Mutating a nanobody against a pyridoxamine 5'-phosphate oxidase domain protein

The target was a pyridoxamine 5'-phosphate oxidase N-terminal domain-containing protein.

Target sequence: MLDPDVRRVLDGTSIAHLATALPDGSPHTVPLWIGTHGDQIVFLTGPGSRKARNLRRDPRLALSIAPADNPFEPVVVRGRVVEWLDGDAAWEIIDQLCTKYTGAPYPRDEERVVAVIEPERQTVGVG

Starting nanobody, numbered sequentially along its chain: QVQLVESGGGLVQPGGSLRLSCAASGFTISEYSMTWVRQAPGKGPEWIATIDKKGSTLYADSTKGRFTISRDNAKNTLYLQMTSLKPEDTALYYCARWEIRGDIPLYYDYRGPGTQVTVSS

In silico complex, binder last:
Amino acid sequence: MLDPDVRRVLDGTSIAHLATALPDGSPHTVPLWIGTHGDQIVFLTGPGSRKARNLRRDPRLALSIAPADNPFEPVVVRGRVVEWLDGDAAWEIIDQLCTKYTGAPYPRDEERVVAVIEPERQTVGVG
Amino acid sequence: QVQLVESGGGLVQPGGSLRLSCAASGFTISEYSMTWVRQAPGKGPEWIATIDKKGSTLYADSTKGRFTISRDNAKNTLYLQMTSLKPEDTALYYCARWEIRGDIPLYYDYRGPGTQVTVSS
Repeated sequence: MLDPDVRRVLDGTSIAHLATALPDGSPHTVPLWIGTHGDQIVFLTGPGSRKARNLRRDPRLALSIAPADNPFEPVVVRGRVVEWLDGDAAWEIIDQLCTKYTGAPYPRDEERVVAVIEPERQTVGVG
Repeated sequence: QVQLVESGGGLVQPGGSLRLSCAASGFTISEYSMTWVRQAPGKGPEWIATIDKKGSTLYADSTKGRFTISRDNAKNTLYLQMTSLKPEDTALYYCARWEIRGDIPLYYDYRGPGTQVTVSS
């Protein structure tokens, strides 16, 4: 279950930073759009992206969000990918994410998939 | 250098038609996804239609079946053909260019000043 303060930040328009593990165990991080789907966390990516390859091998991840409009409520989540979506189910979420950040559906120029994340630990900063 | 200039707006009666144009310079429109957006007074921007690099089109439910996005690559121009216009279509209409970097699409950097459409009974 998502903490209400964590959900509020995830449902906003701040950029999240995703940490994954490279094949040798080294950390990898990349900025991305983030959102919620029920009590789970979702993001979109290309199916061959570095983050997708990392997460197919090791599904463990961390997310960090420091909202510019409320810097005293940074959010950190540790969790894992539990499902990958493609096709119409993925595109419904992709369009919802793009609409949240841009007001428009995602352009259909390239293939995209959705990672579905189960949160395991949630931290809200103290300001 | 990159410019988009909209034209073709005006005053029209309900049920009428207009064709909006968006002249592009500084880039080739067929190399990008292109979109129309409108903004009514006191409201946020509303996405209307997108045409992708392959020529495939998407439309907002509010205008589905009434508006058609197209482009003329030889003239480097994007179009919005509007039919069956309603008072609720009154807005400033502008075009924009999409660019996808990694997984994040952006269109706010490359848009025109817009052309006014007013549908009045």

All the structures and binding effects described here were computed, and none was measured.

The first mutant put arginine in place of Asp52, in the nanobody's CDR2 loop, and was predicted to bind worse than the starting design. The aspartate had sat close to the target's Asp109, so reversing its charge might have seemed helpful. But the arginine lay against the target's Arg108, apparently trading one like-charge pairing for another. Asp52 stayed.

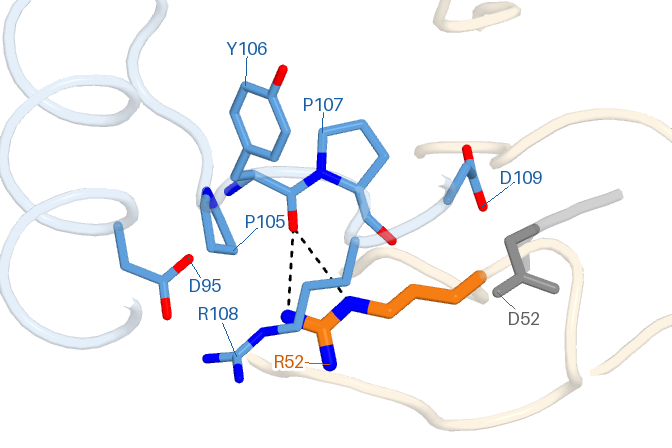
Arginine (orange) in place of Asp52 (gray), with target residues in blue, including Pro107, Arg108 and Asp109. Throughout, dashed lines are the polar contacts of just the one model drawn; the text follows the consensus of the predictions, so the two can differ.

With asparagine in place of Tyr107, in CDR3, predicted binding was about the same. The tyrosine had hydrogen-bonded to the backbone of the target's Thr102, whereas the shorter asparagine simply rested against that residue. The hydrogen bond seemed dispensable, but the mutation offered no advantage and was not kept.

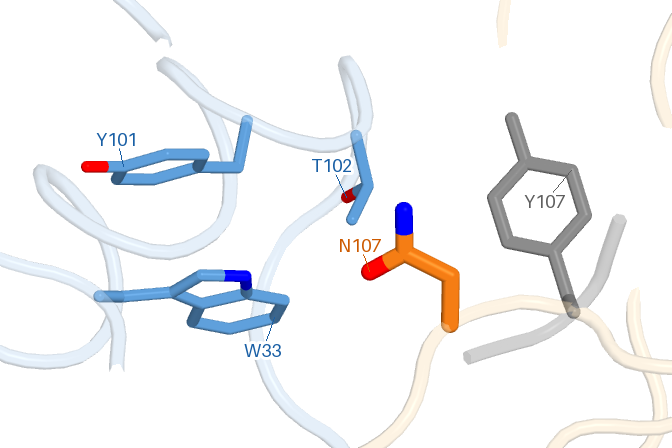
Asparagine in place of Tyr107, with the earlier binder overlaid on the new pose, near the target's Trp33, Tyr101 and Thr102.

A double mutant, with tyrosine in place of Asp52 and arginine in place of Tyr107, was predicted to bind worse than the starting design. It could not be placed on the target with confidence, so there were no reliable contacts to explain the result, and neither mutation could be blamed alone. Both were dropped.

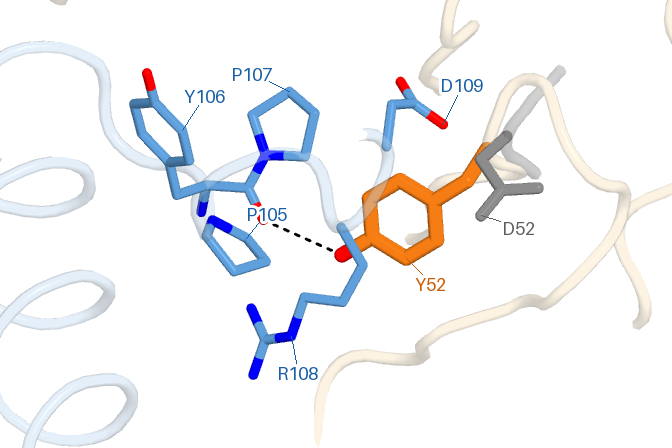
Tyrosine in place of Asp52, with the target's stretch from Pro105 to Asp109.

Aspartate in place of Leu58, in CDR2, also gave worse predicted binding. The leucine had only grazed the target's Tyr106 and Arg108, and the aspartate grazed the target's Pro105 without forming a salt bridge to Arg108. Elsewhere, the binder's Ile104 gained contact with the target's Pro31. These small changes did not explain the loss, and the starting design remained the best design so far.

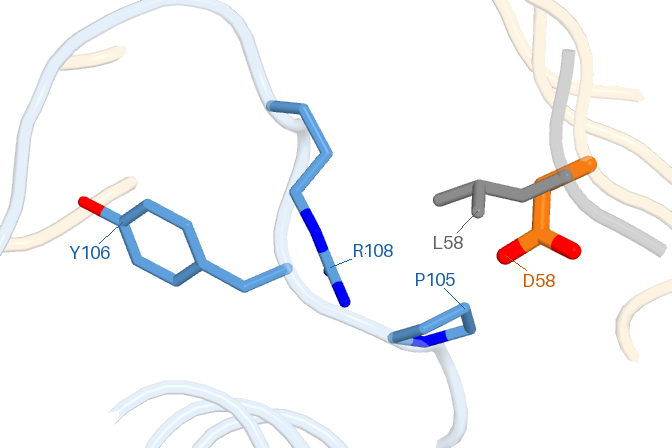
Aspartate in place of Leu58, beside the target's Pro105, Tyr106 and Arg108.

Next came threonine in place of Asp103, in CDR3, and this mutant was predicted to bind worse. The aspartate had formed salt bridges with the target's Lys51 and Arg112 and hydrogen bonds with Thr45 and the backbone of Gly46, while its own backbone bonded to the target's Tyr106. Threonine gave up that network and leaned on the target's Val30, and the binder's Ile104 again picked up Pro31. A site lined with positive charges and hydrogen-bond donors suits a carboxylate, and leaving it without one was the likely cost. The aspartate was retained.

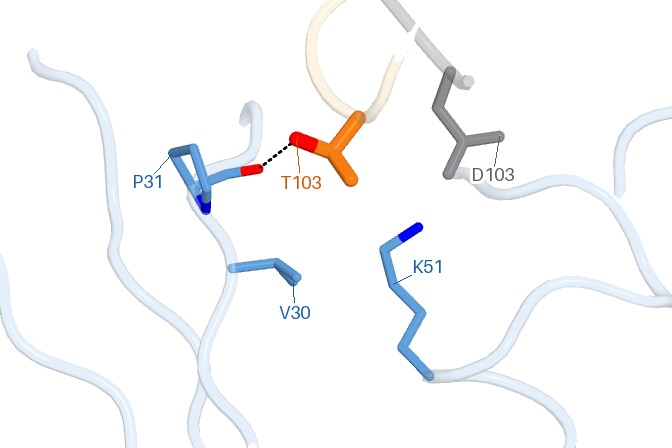
Threonine in place of Asp103, with the earlier binder overlaid on the new pose, near the target's Val30, Pro31 and Lys51.

Leucine in place of the binder's Pro105, further along CDR3, was predicted to bind better. The proline had lain against the target's Trp33, Tyr106 and Pro107. Leucine kept Trp33 and Pro107 and exchanged Tyr106 for Cys98, in a target helix, while the binder's Lys54 gained a hydrogen bond to the backbone of the target's Asp109. A longer nonpolar side chain may have fitted this hydrophobic patch more closely, and removing the proline ring may also have freed the loop. This mutant became the best design so far.

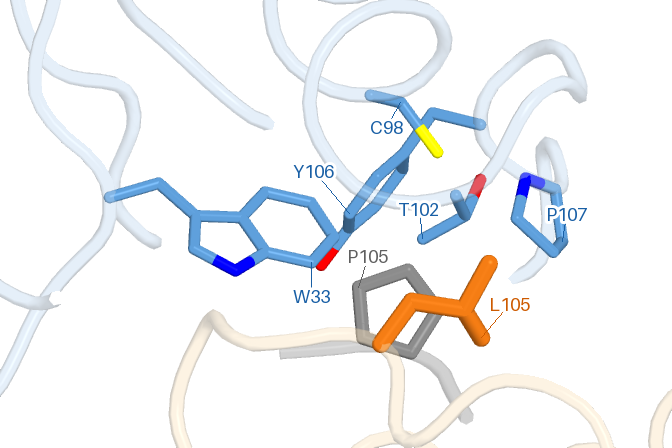
Leucine in place of the binder's Pro105, among the target's Trp33, Cys98, Tyr106 and Pro107.

On that background, leucine in place of Tyr108, also in CDR3, gave better predicted binding and was carried forward. The tyrosine had made no consistent contact with the target, and the leucine only brushed its Thr102 and Ala104. The binder's Trp98 gained packing against the target's Cys98, while Asp103 lost its backbone hydrogen bond to the target's Tyr106. The leucine's own contacts hardly accounted for the improvement, which may have come from the way the loop settled without the aromatic ring.

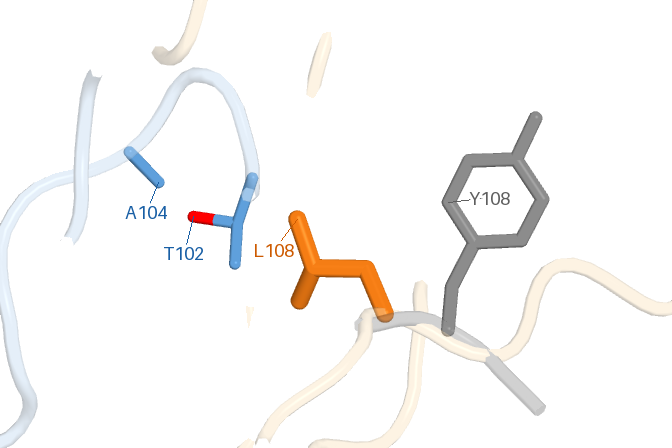
Leucine in place of Tyr108, near the target's Thr102 and Ala104.

The next mutant combined serine in place of Asp52 with aspartate in place of Ile104, and it was predicted to bind better than the best design so far. In CDR2, serine removed the negative charge beside the target's Asp109 and hydrogen-bonded to that residue instead. It also lay against the target's Arg108 and bonded to its backbone.

In CDR3, Ile104 had rested on the target's Pro31 and Leu32. The new aspartate took over the polar site from its neighbor, making hydrogen bonds to the target's Thr45 and Gly46 backbone and salt bridges to Lys51 and Arg112. The binder's Asp103 was left with a salt bridge to Lys51. Its Lys54 gained a backbone hydrogen bond to the target's Asp109, and its Leu105 and Leu106 gained packing against the target's Leu32 and Pro107, respectively. Both mutations made chemical sense, but their contributions could not be separated. Both were kept.

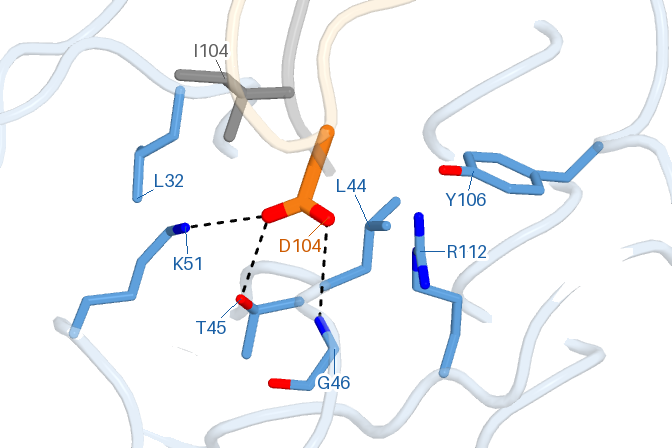
Aspartate in place of Ile104, with the target's Thr45, Gly46, Lys51 and Arg112.

Methionine in place of Trp98, in CDR3, left predicted binding essentially unchanged. The broad indole ring had covered the target's Cys98, Thr102, Ala104 and Pro107, whereas methionine only skimmed its Ala104, Pro105 and Pro107. The binder's Ser52 also lost its hold on the target's Arg108 and Asp109. New packing, of the binder's Ile100 on the target's Tyr106 and the binder's Leu106 on Cys98, may have compensated. Tryptophan stayed.

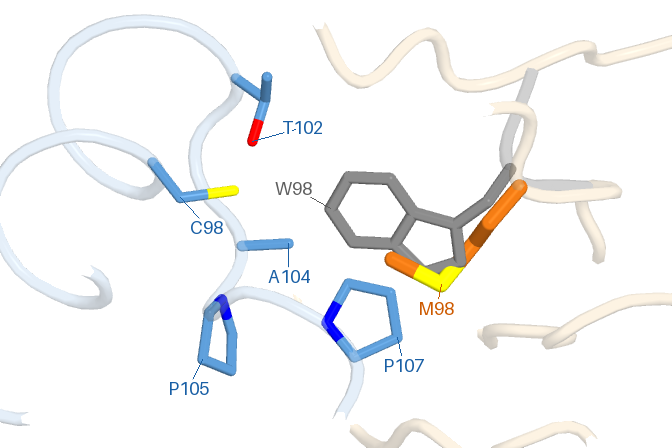
Methionine in place of Trp98, with the target's Cys98, Thr102, Ala104, Pro105 and Pro107.

A mutant carrying alanine in place of Asp103 and aspartate in place of Leu105 was predicted to bind worse. Alanine could not keep the salt bridge to the target's Lys51. Leu105 had by now settled against the target's Pro31, Leu32 and Trp33, and the aspartate remained on Leu32 and Trp33, adding a hydrogen bond to the Trp33 backbone. The binder's Asp104 also gained packing against the target's Arg112. Pressing a charge onto a nonpolar patch was a plausible cost, although the lost salt bridge could have contributed. Neither mutation was kept.

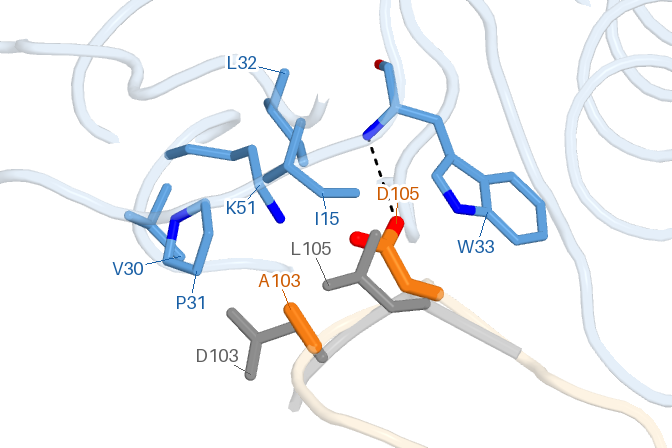
Aspartate in place of Leu105 and alanine in place of Asp103, with the target's Pro31, Leu32, Trp33 and Lys51.

With threonine in place of Ser52 and phenylalanine in place of Leu108, the nanobody was predicted to bind far worse. Despite its hydroxyl, threonine made none of serine's hydrogen bonds and had only glancing contact with the target's Pro107, Arg108 and Asp109. Nearby, the binder's Lys54 lost its packing and backbone hydrogen bond to Asp109, and Leu58 came away from Arg108. Phenylalanine just reached the target's Thr102, where leucine had brushed Ala104 as well. The losses clustered in CDR2, suggesting that threonine's extra methyl group fitted poorly, but returning an aromatic ring to binder position 108 may also have hurt. Both mutations were discarded.

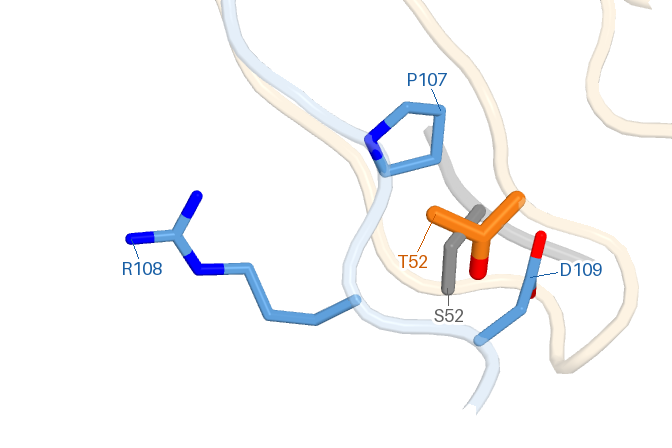
Threonine in place of Ser52, beside the target's Pro107, Arg108 and Asp109.

Methionine in place of Leu108 was predicted to bind about as well as the best design so far. It sat more firmly on the target's Thr102 and Ala104 than leucine had, but the binder's Ser52 and Lys54 lost hydrogen bonds to the target's Asp109. Gain and loss may have canceled, and leucine was retained.

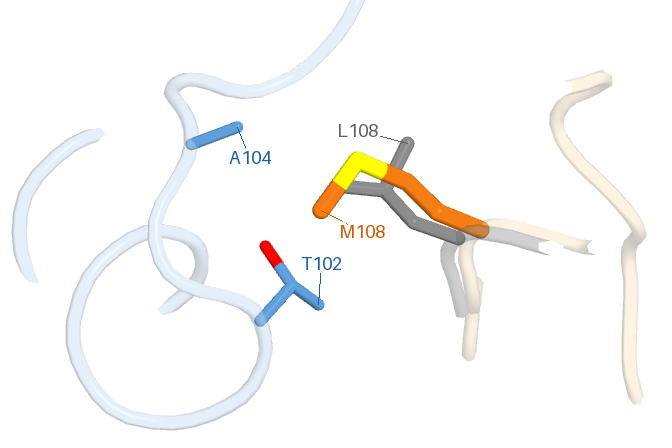
Methionine in place of Leu108, near the target's Thr102 and Ala104.

With isoleucine in place of Leu105, predicted binding again held steady. Like leucine, it lay against the target's Pro31, Leu32 and Trp33, and it reached Ile15 as well. The patch seemed to accept either branched hydrophobic side chain, and the added contact brought no clear benefit, so the mutation was not adopted.

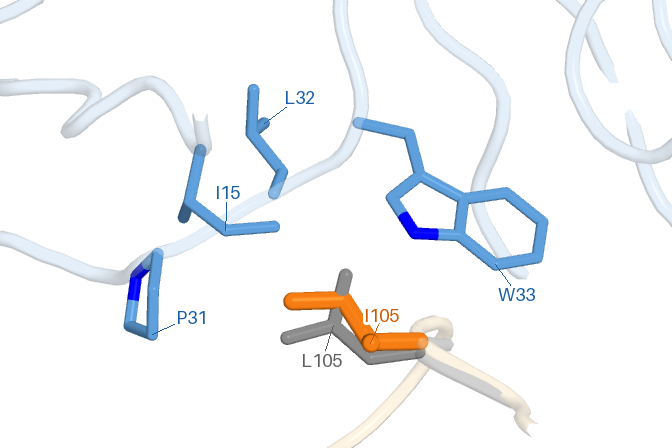
Isoleucine in place of Leu105, among the target's Ile15, Pro31, Leu32 and Trp33.

Back in CDR2, phenylalanine in place of Leu58 made predicted binding worse. In the best design so far, the leucine lay against the target's Pro105 and Arg108. Phenylalanine kept only Arg108, and the binder's Ser52 lost its contacts with the target's Arg108 and Asp109, hydrogen bonds included. The larger, rigid ring may have shifted CDR2 on this target loop. Leu58 stayed.

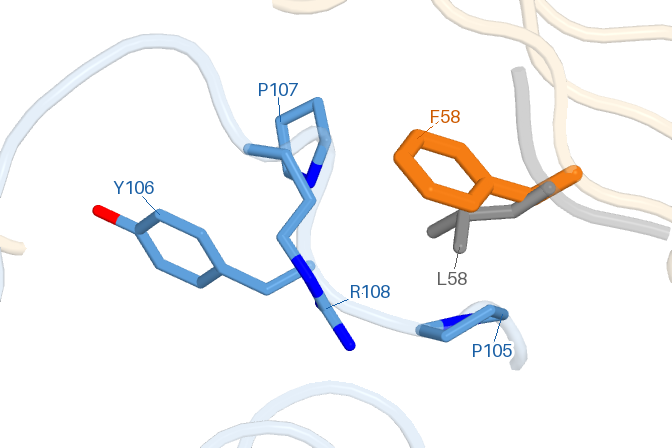
Phenylalanine in place of Leu58, with the target's Pro105, Tyr106, Pro107 and Arg108.

Serine in place of Asp103, in CDR3, made little difference to predicted binding. The salt bridge to the target's Lys51 disappeared, and the serine's backbone hydrogen-bonded to the target's Arg112. Threonine had fared worse at this position in the starting design, but the binder's Asp104 now filled the positively charged site, which probably made a second carboxylate unnecessary. The mutation was not carried forward.

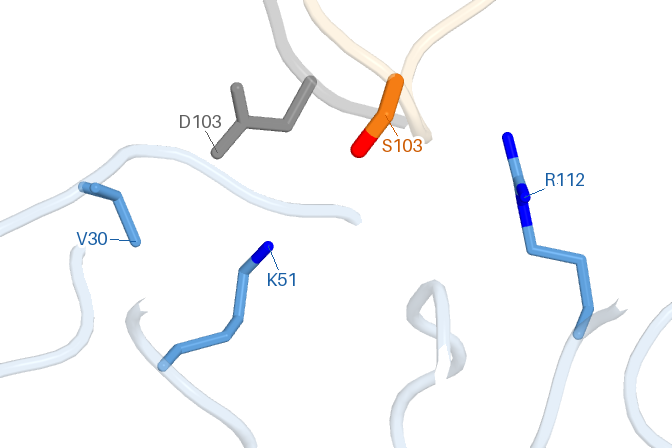
Serine in place of Asp103, near the target's Val30, Lys51 and Arg112.

A mutant with leucine in place of Thr50, in CDR2, was predicted to bind worse and was set aside. Threonine had rested on the target's Pro107, and leucine touched both that residue and the target's Pro105. The contacts did not explain the loss, though the position may have had little room for a larger side chain.

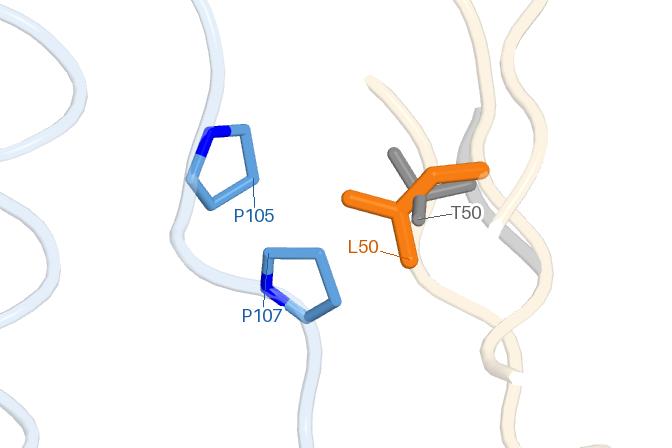
Leucine in place of Thr50, beside the target's Pro105 and Pro107.

The best design overall carried serine in place of Asp52, aspartate in place of Ile104, leucine in place of Pro105 and leucine in place of Tyr108. It was predicted to bind far better than the starting nanobody, and its interface was modeled with confidence.

Final sequence: QVQLVESGGGLVQPGGSLRLSCAASGFTISEYSMTWVRQAPGKGPEWIATISKKGSTLYADSTKGRFTISRDNAKNTLYLQMTSLKPEDTALYYCARWEIRGDDLLYLDYRGPGTQVTVSS

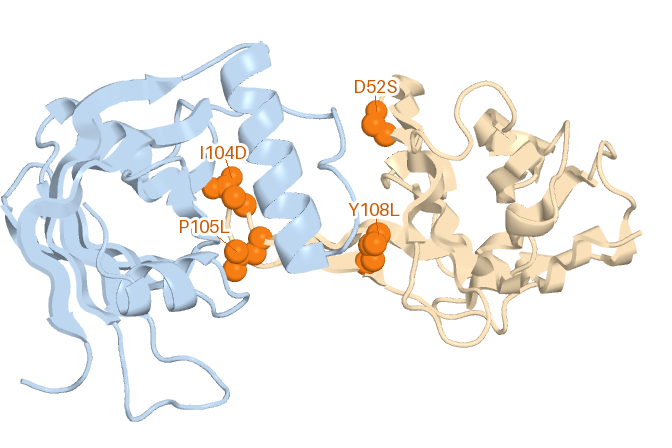
The whole final complex, with the target in pale blue, the binder in pale orange and the side chains that differ from the start as orange spheres.

Taken together, the predictions favored a binder that put a CDR3 carboxylate into the site formed by the target's Thr45, Gly46, Lys51 and Arg112. Asp104 supplied it in the final design, and with that residue present, binder position 103 tolerated serine. Next to it, they favored leucine or isoleucine at binder position 105, against the target's Pro31, Leu32 and Trp33. The binder's Leu106 and Trp98 extended the nonpolar contact toward the target's Pro107, though methionine served about as well as the tryptophan. At binder position 108, leucine was preferred to tyrosine, and methionine did about as well as leucine.

Along the target's loop from Ala104 to Asp109, the favored design offered a small, neutral hydrogen-bonding residue, Ser52. The binder's Ser33, Lys53 and Lys54 also bonded to Asp109, while Thr50, Leu58 and the framework's Trp47 packed along the loop. The predictions argued against leaving the positive site without an acid, against arginine at binder position 52, against leucine at 50, and against aspartate or phenylalanine at 58. With less certainty, because the mutations came in pairs, they also disfavored threonine or tyrosine at binder position 52, a negative charge at 105 and phenylalanine at 108.